The target is a VOC family protein from Demequina: MASVATYLNFDGNCLEAFEFYKGIFGGEFLGEPMRMGDVPPSPGMPPLAPGEAERIMHVALETVAGHQIMGSDTMPSMGHVLRPGNTTYINLMVDTEEEARDLFTALSDGGEVEMPPTPMFWGDLYSAFTDRFQIQWMVIAPLEEELGHS

The starting binder is a nanobody, numbered sequentially along its chain: DVQLVESGGGLVQAGGSLRVSCAASGRTSSILIMGWFRQAPGKEREFVAAIFVPQGYTYYADSVKGRFTISRDSAKNTVYLQMNSLKPEDTAVYYCAAFVERLSGSRTLGKGWDYWGQGTQVTVSS

The predicted pose of the binder on its target:
Amino acid sequence: MASVATYLNFDGNCLEAFEFYKGIFGGEFLGEPMRMGDVPPSPGMPPLAPGEAERIMHVALETVAGHQIMGSDTMPSMGHVLRPGNTTYINLMVDTEEEARDLFTALSDGGEVEMPPTPMFWGDLYSAFTDRFQIQWMVIAPLEEELGHS
Amino acid sequence: DVQLVESGGGLVQAGGSLRVSCAASGRTSSILIMGWFRQAPGKEREFVAAIFVPQGYTYYADSVKGRFTISRDSAKNTVYLQMNSLKPEDTAVYYCAAFVERLSGSRTLGKGWDYWGQGTQVTVSS
Repeated sequence: MASVATYLNFDGNCLEAFEFYKGIFGGEFLGEPMRMGDVPPSPGMPPLAPGEAERIMHVALETVAGHQIMGSDTMPSMGHVLRPGNTTYINLMVDTEEEARDLFTALSDGGEVEMPPTPMFWGDLYSAFTDRFQIQWMVIAPLEEELGHS
Repeated sequence: DVQLVESGGGLVQAGGSLRVSCAASGRTSSILIMGWFRQAPGKEREFVAAIFVPQGYTYYADSVKGRFTISRDSAKNTVYLQMNSLKPEDTAVYYCAAFVERLSGSRTLGKGWDYWGQGTQVTVSS
């Protein structure tokens, strides 16, 4: 059974980020957030570094239209390097301008706005920004009040 | 239901190399970690290496670090263990295991890994 989800990486603040997203999109995490300390100990397995047991191995949340975001923390003891970049956006295409403006306001709080909600010539309200956790978003909705139609 | 099938074991001389494979089938989307364990006669099963499926992070027992490499082919749902600089002490049955996503309700600290293969024998002669 095929599906698509967006996987997000963090450097120790994954749970904080997903609590923030949960407050915005609503609902519950899909399953329990799984921590590195949930991995069963076994003979020969090196102990985790201090503080690493609390780092998130996996968490998932449904956003709009059934699309899931998933996340985890890097593990510094395993040599993982997080490289934030600018080539990927999560595009939220919602039904109304009100919903788009509400999502923009909530998600962009504490972040960096690239474009505030702006009516575009092709008929959409458009915004783009980086949130406080370095995740890049677009929020789009059709422009409302089709002038000249009843 | 996840099924794990190991292959690639055999006899090899000390200092040699061998690669074992583990093919996963069934509900593979629930797998968070795939790992390799080994058990020599008369000894308890011990951890060898693991790979975190979505992120690709790897984790090794100190006894194999620098000699063994775990890797994954996501298109084939297959995990490999490349074993270099083999020693007679590496002789064991090598088992593939999977740790899967937990349902809500509780953390299951201290529970075992959820799925295991039948094992593949690796014998290193001196």

All structures and binding outcomes here are computed predictions, not measurements.

In the first trial, E101M in the binder's CDR3 seems to leave predicted affinity intact. The glutamate rests against target H58, which the methionine only grazes. Elsewhere, binder L32 loses contact with target M57, and binder R107 loses both a salt bridge to target D38 and a potentially repulsive approach to target R35. These changes appear to be minor or to offset one another. The starting design remains the running best.

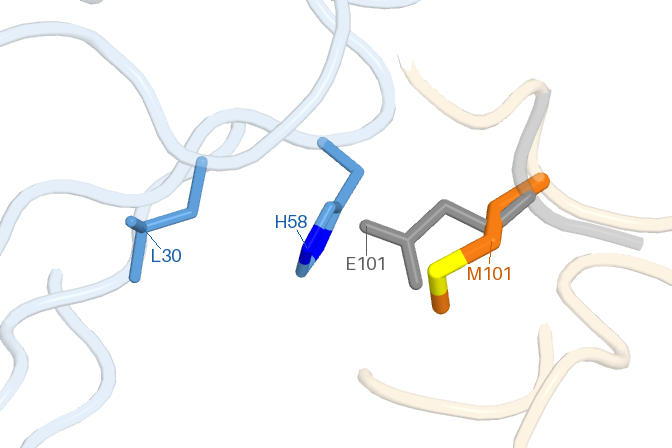
E101M with target L30 and H58, showing the old side chain in gray, the new one in orange and target residues in blue. Each close-up shows one of several predicted models, with close polar atoms joined by dashes; the text counts only contacts that most of the models share.

After F52M in CDR2, predicted binding of the target remains comparable. The phenylalanine lies against target M36, M57 and M78, whose flexible, nonpolar side chains pair well with aromatic rings. Methionine keeps only M36. Binder Y57 picks up target M75 and M78, which may compensate, although binder Q55 and Y59 lose hydrogen bonds to the target. F52 stays.

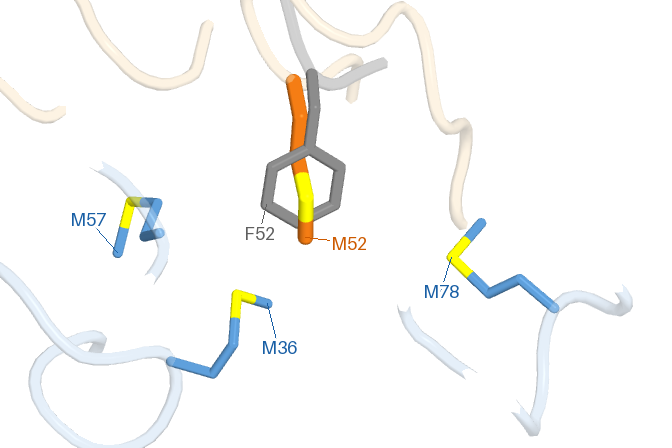
F52M with target M36, M57 and M78.

Once L109V is in CDR3, affinity is expected to be essentially unchanged. Leucine reaches target D38, while the shorter valine makes no lasting contact with the target. A nonpolar side chain gains little from a charged carboxylate, which may be why this contact is dispensable. The mutation is not kept.

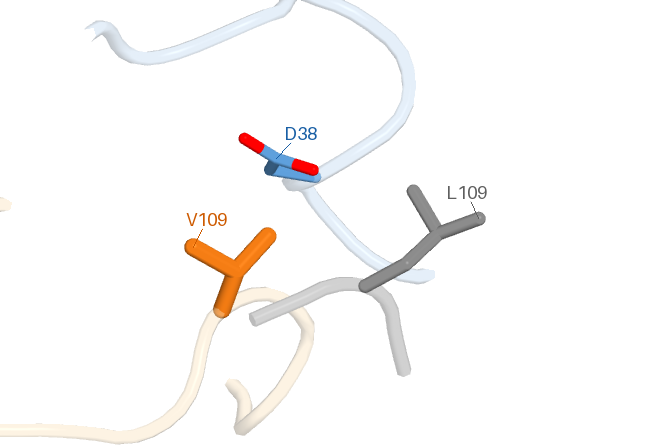
L109V with target D38, the old binder superimposed on the new pose.

With F99R in CDR3, the binder is predicted to rank far below the running best. The phenylalanine sits in a hydrophobic patch formed by target M34, V39, P40 and M57. With arginine, the complex cannot be modelled reliably, so there are no new contacts to interpret. A likely cause is the cost of burying a charge among nonpolar side chains while giving up the ring's packing. F99 is retained.

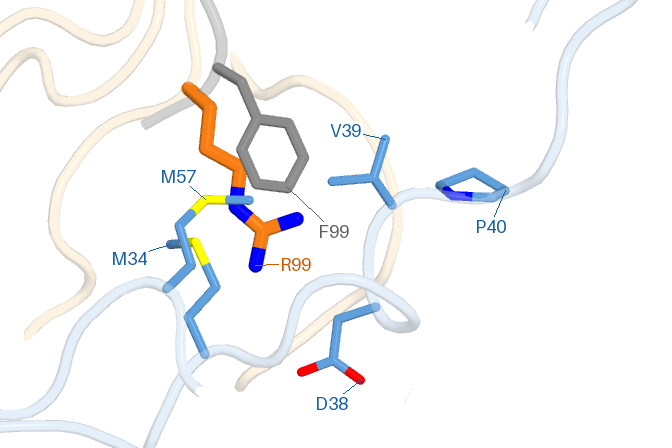
F99R with target M34, D38, V39, P40 and M57.

When introduced into CDR3, S106T has no appreciable effect on modelled binding. Serine only brushes target E32, and threonine has no consistent partner on the target. The added methyl group apparently finds nothing to bury itself against, and the running best is unchanged.

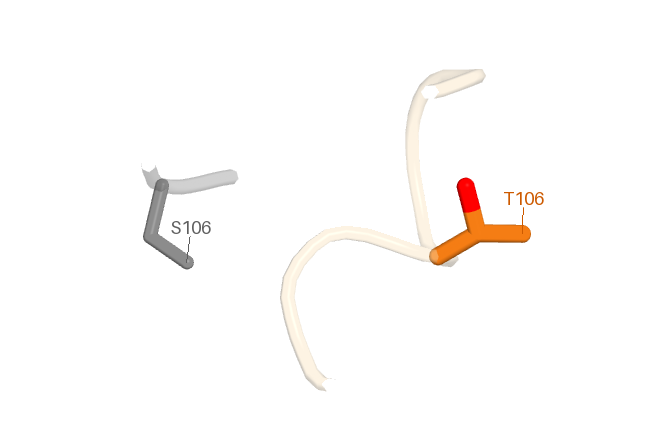
S106T with the old binder superimposed on the new pose and no target residue near enough to draw.

Relative to the running best, S104E in CDR3 gives an equivalent predicted binder. Serine skims target G31 and E32, and glutamate skims only E32. Bringing acidic side chains together can be costly, but the contact here is probably too loose for the charge to matter. S104 stays.

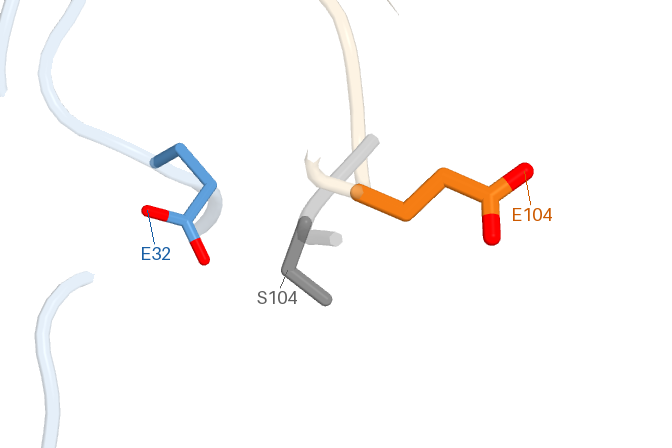
S104E with target E32.

T58Y in CDR2 seems to leave computed affinity where it was. Threonine lies at the fringe of target M78 and H80, and tyrosine, despite its size, makes only glancing contact with M78. Extra bulk at this position evidently adds little to the interface, and the mutation is set aside.

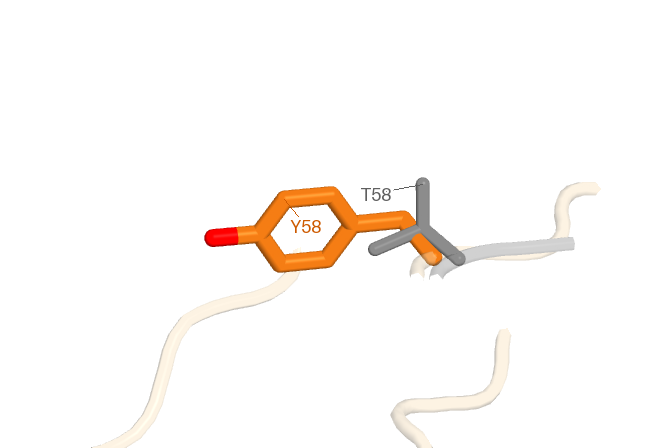
T58Y, with no target residue near enough to draw.

After Y57W, also in CDR2, predicted binding of the target improves. The tyrosine leans on target H80 alone, whereas tryptophan spans target M75, M78 and H80. Its broad indole ring plausibly covers the methionines while staying against the histidine. The gain comes even though binder Q55 loses its hydrogen bond to target S72, and binder L32 and E101 lose some packing. Y57W is carried forward into the running best.

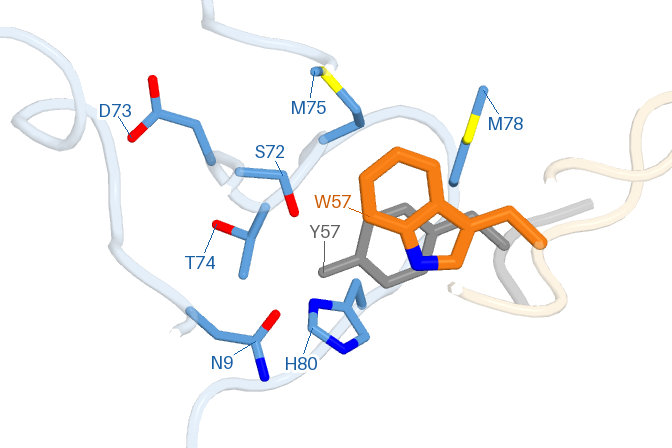
Y57W with target N9, S72, D73, T74, M75, M78 and H80.

Once F52L is in this new sequence, affinity is predicted to be lower. The phenylalanine's contacts with target M36, M57 and M78 disappear, and leucine forms no stable ones in their place. Methionine, tolerated earlier, still reaches M36, so the shorter, branched leucine may simply fall short of the patch. That comparison is tentative because the methionine trial has tyrosine at binder position 57. F52 is kept.

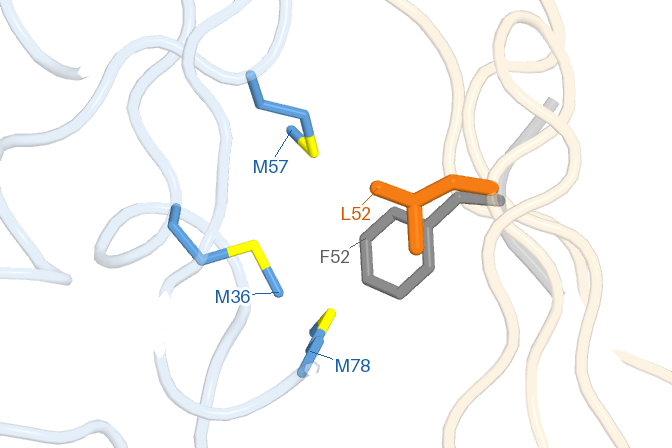
F52L with target M36, M57 and M78.

With W57F, the binder likely ranks below the running best in predicted affinity. Phenylalanine holds on to target H80 but gives up M75 and M78, much as the original tyrosine touches only H80. This suggests that a single ring is too small to bridge the site. W57 remains.

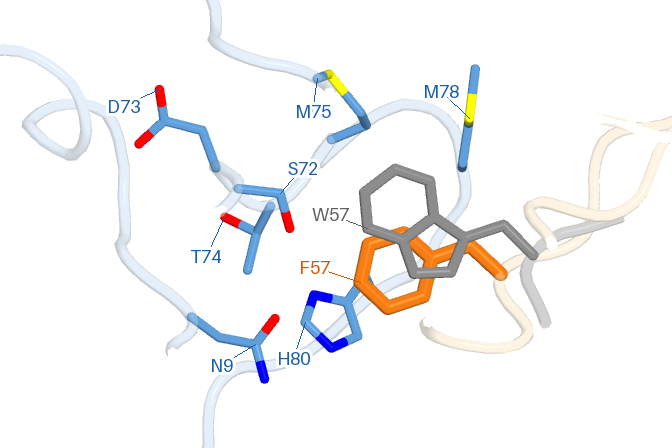
W57F with target N9, S72, D73, T74, M75, M78 and H80.

When introduced at the same position, W57M impairs modelled binding. Like tryptophan, the new methionine touches target M75, M78 and H80, and it also lies against T74, so reach alone does not explain the result. A thin, flexible chain may cover this surface less well than a rigid indole. Binder Q55 also loses hydrogen bonds to target Y7 and the backbone of target M57 while regaining the one to S72, which could contribute. The running best keeps W57.

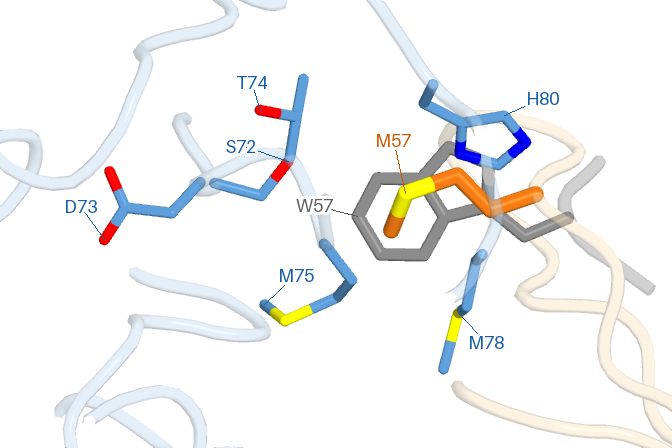
W57M with target S72, D73, T74, M75, M78 and H80.

Relative to the running best, P54Y in CDR2 makes the nanobody a better predicted binder. Proline touches only target Y7. Tyrosine keeps that contact and extends to target H58 and M70, and binder Q55 recovers its hydrogen bond to target S72. A large ring suits these aromatic and sulfur-containing neighbours, and probably fills space that proline leaves open. P54Y joins Y57W in the running best.

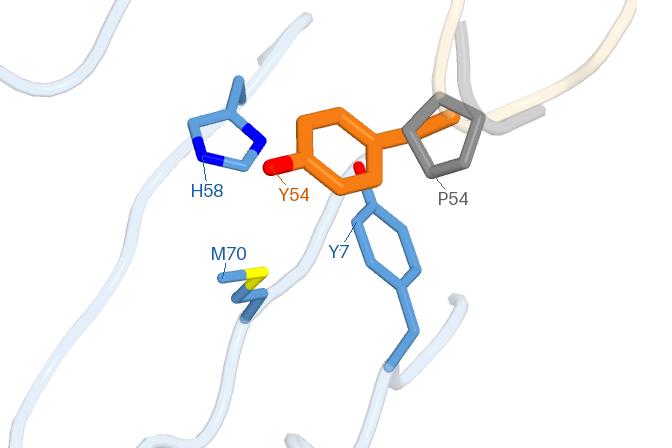
P54Y with target Y7, H58 and M70.

G112S in CDR3 seems to enhance predicted affinity. Glycine and serine both only graze target P40, so direct contact does not account for the gain. The differences lie elsewhere: binder R107 forms salt bridges with target E32 and D38, and binder W113 gains target M45, while binder W57 loses target T74. Serine allows fewer backbone conformations than glycine and may favor a loop shape that places its neighbours better. G112S is carried forward.

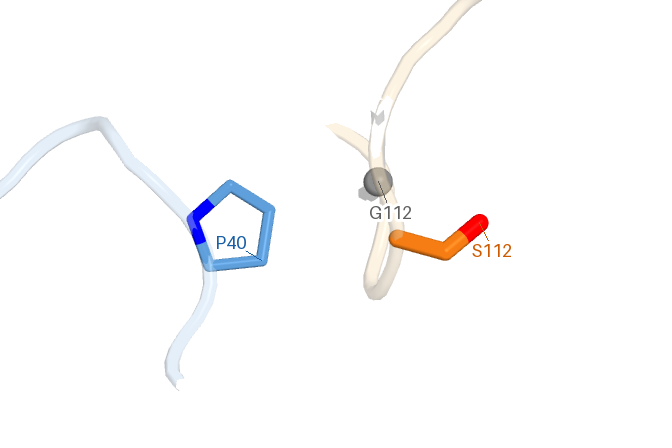
G112S with target P40.

After L103I in CDR3, computed binding of the target remains comparable. Leucine and isoleucine both sit at the edge of target G31 and E32, and the other contacts are undisturbed. Moving a side chain's branch point probably matters little where the fit is so loose. L103 stays.

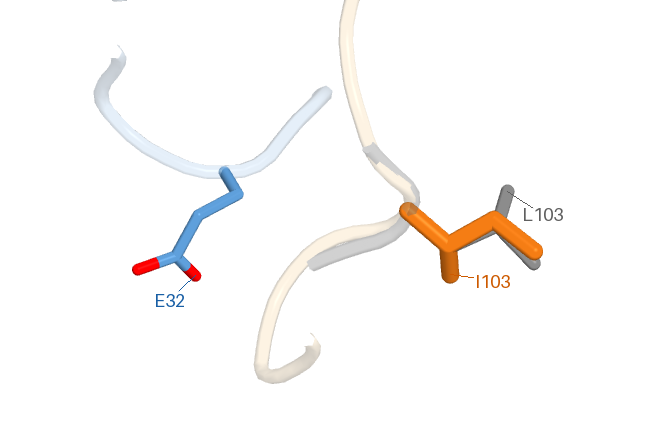
L103I with target E32.

Once Y54F is in the sequence, affinity is expected to be about the same. Phenylalanine meets target Y7, H58 and M70 just as tyrosine does. Since the mutation removes only the hydroxyl, the advantage over proline appears not to depend on that group, and more likely comes from the ring. The running best retains Y54.

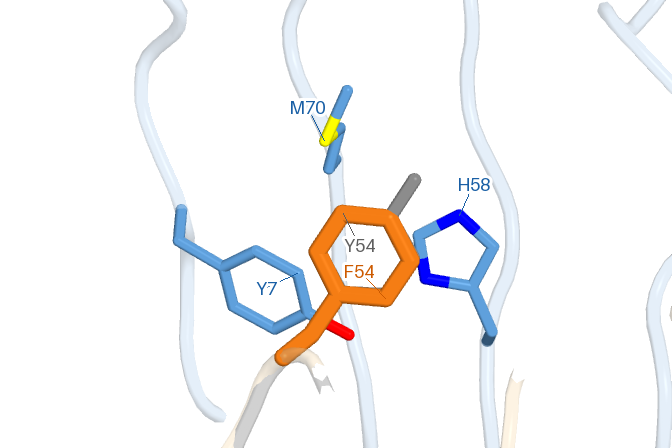
Y54F with target Y7, H58 and M70.

With W113V in CDR3, the binder is predicted to rank far below the running best. Tryptophan covers target V39, P40 and M45, whereas valine hardly reaches P40. Other contacts go too, including hydrogen bonds from binder G105 to target E32 and from binder R107 to the backbone of target P33. Valine is nonpolar but apparently much too small for this patch, and the indole may also brace the rest of the loop. W113 is kept.

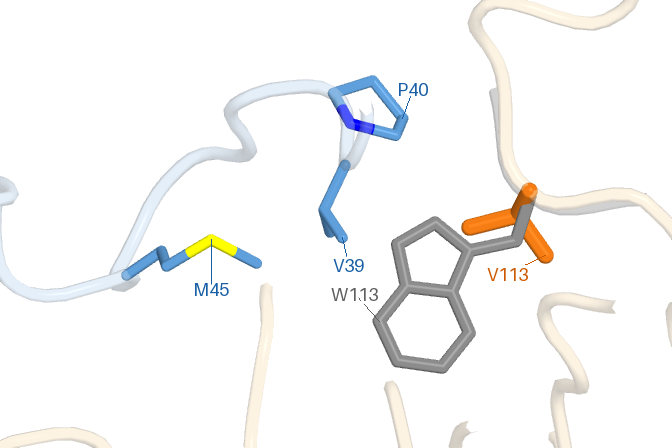
W113V with target V39, P40 and M45.

The best design overall combines Y57W, P54Y and G112S, and is predicted to bind far better than the starting nanobody.

Its sequence is: DVQLVESGGGLVQAGGSLRVSCAASGRTSSILIMGWFRQAPGKEREFVAAIFVYQGWTYYADSVKGRFTISRDSAKNTVYLQMNSLKPEDTAVYYCAAFVERLSGSRTLGKSWDYWGQGTQVTVSS

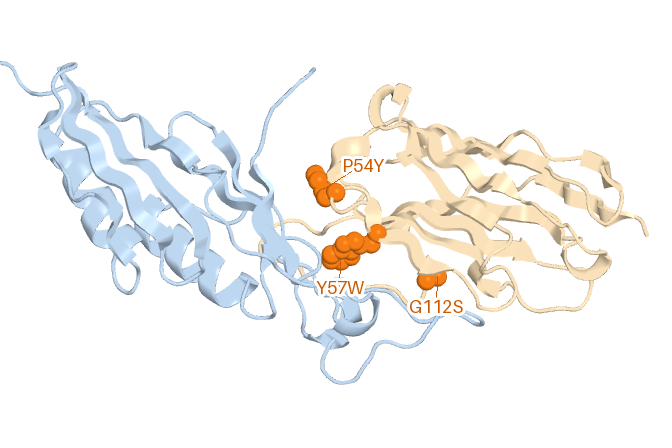
The whole final complex, with the target in pale blue, the binder in pale orange and the side chains changed by P54Y, Y57W and G112S as orange spheres.

Against this target, the predictions favor large aromatic side chains laid over a surface rich in methionine. In CDR3, binder F99 covers target M34, V39, P40 and M57, and binder W113 covers target V39, P40 and M45. In CDR2, position 57 does best with tryptophan across target M75, M78 and H80, and position 54 takes either tyrosine or phenylalanine against target Y7, H58 and M70. Binder position 52 appears to need a nonpolar side chain long enough to reach target M36, as phenylalanine and methionine do.

Around that core, the final model has binder Q55 hydrogen bonding to target Y7 and S72, and the binder's framework residue F47 lying along the target loop from P43 to P46. Serine is favored over glycine at binder position 112, possibly because it helps binder R107 meet target E32 and D38.

The predictions argue most strongly against arginine at binder position 99 and a small side chain such as valine at 113, and also against leucine at 52 and phenylalanine or methionine at 57. The mutations tried at binder positions 58, 101, 103, 104, 106 and 109, where contact with the target is light, make little predicted difference.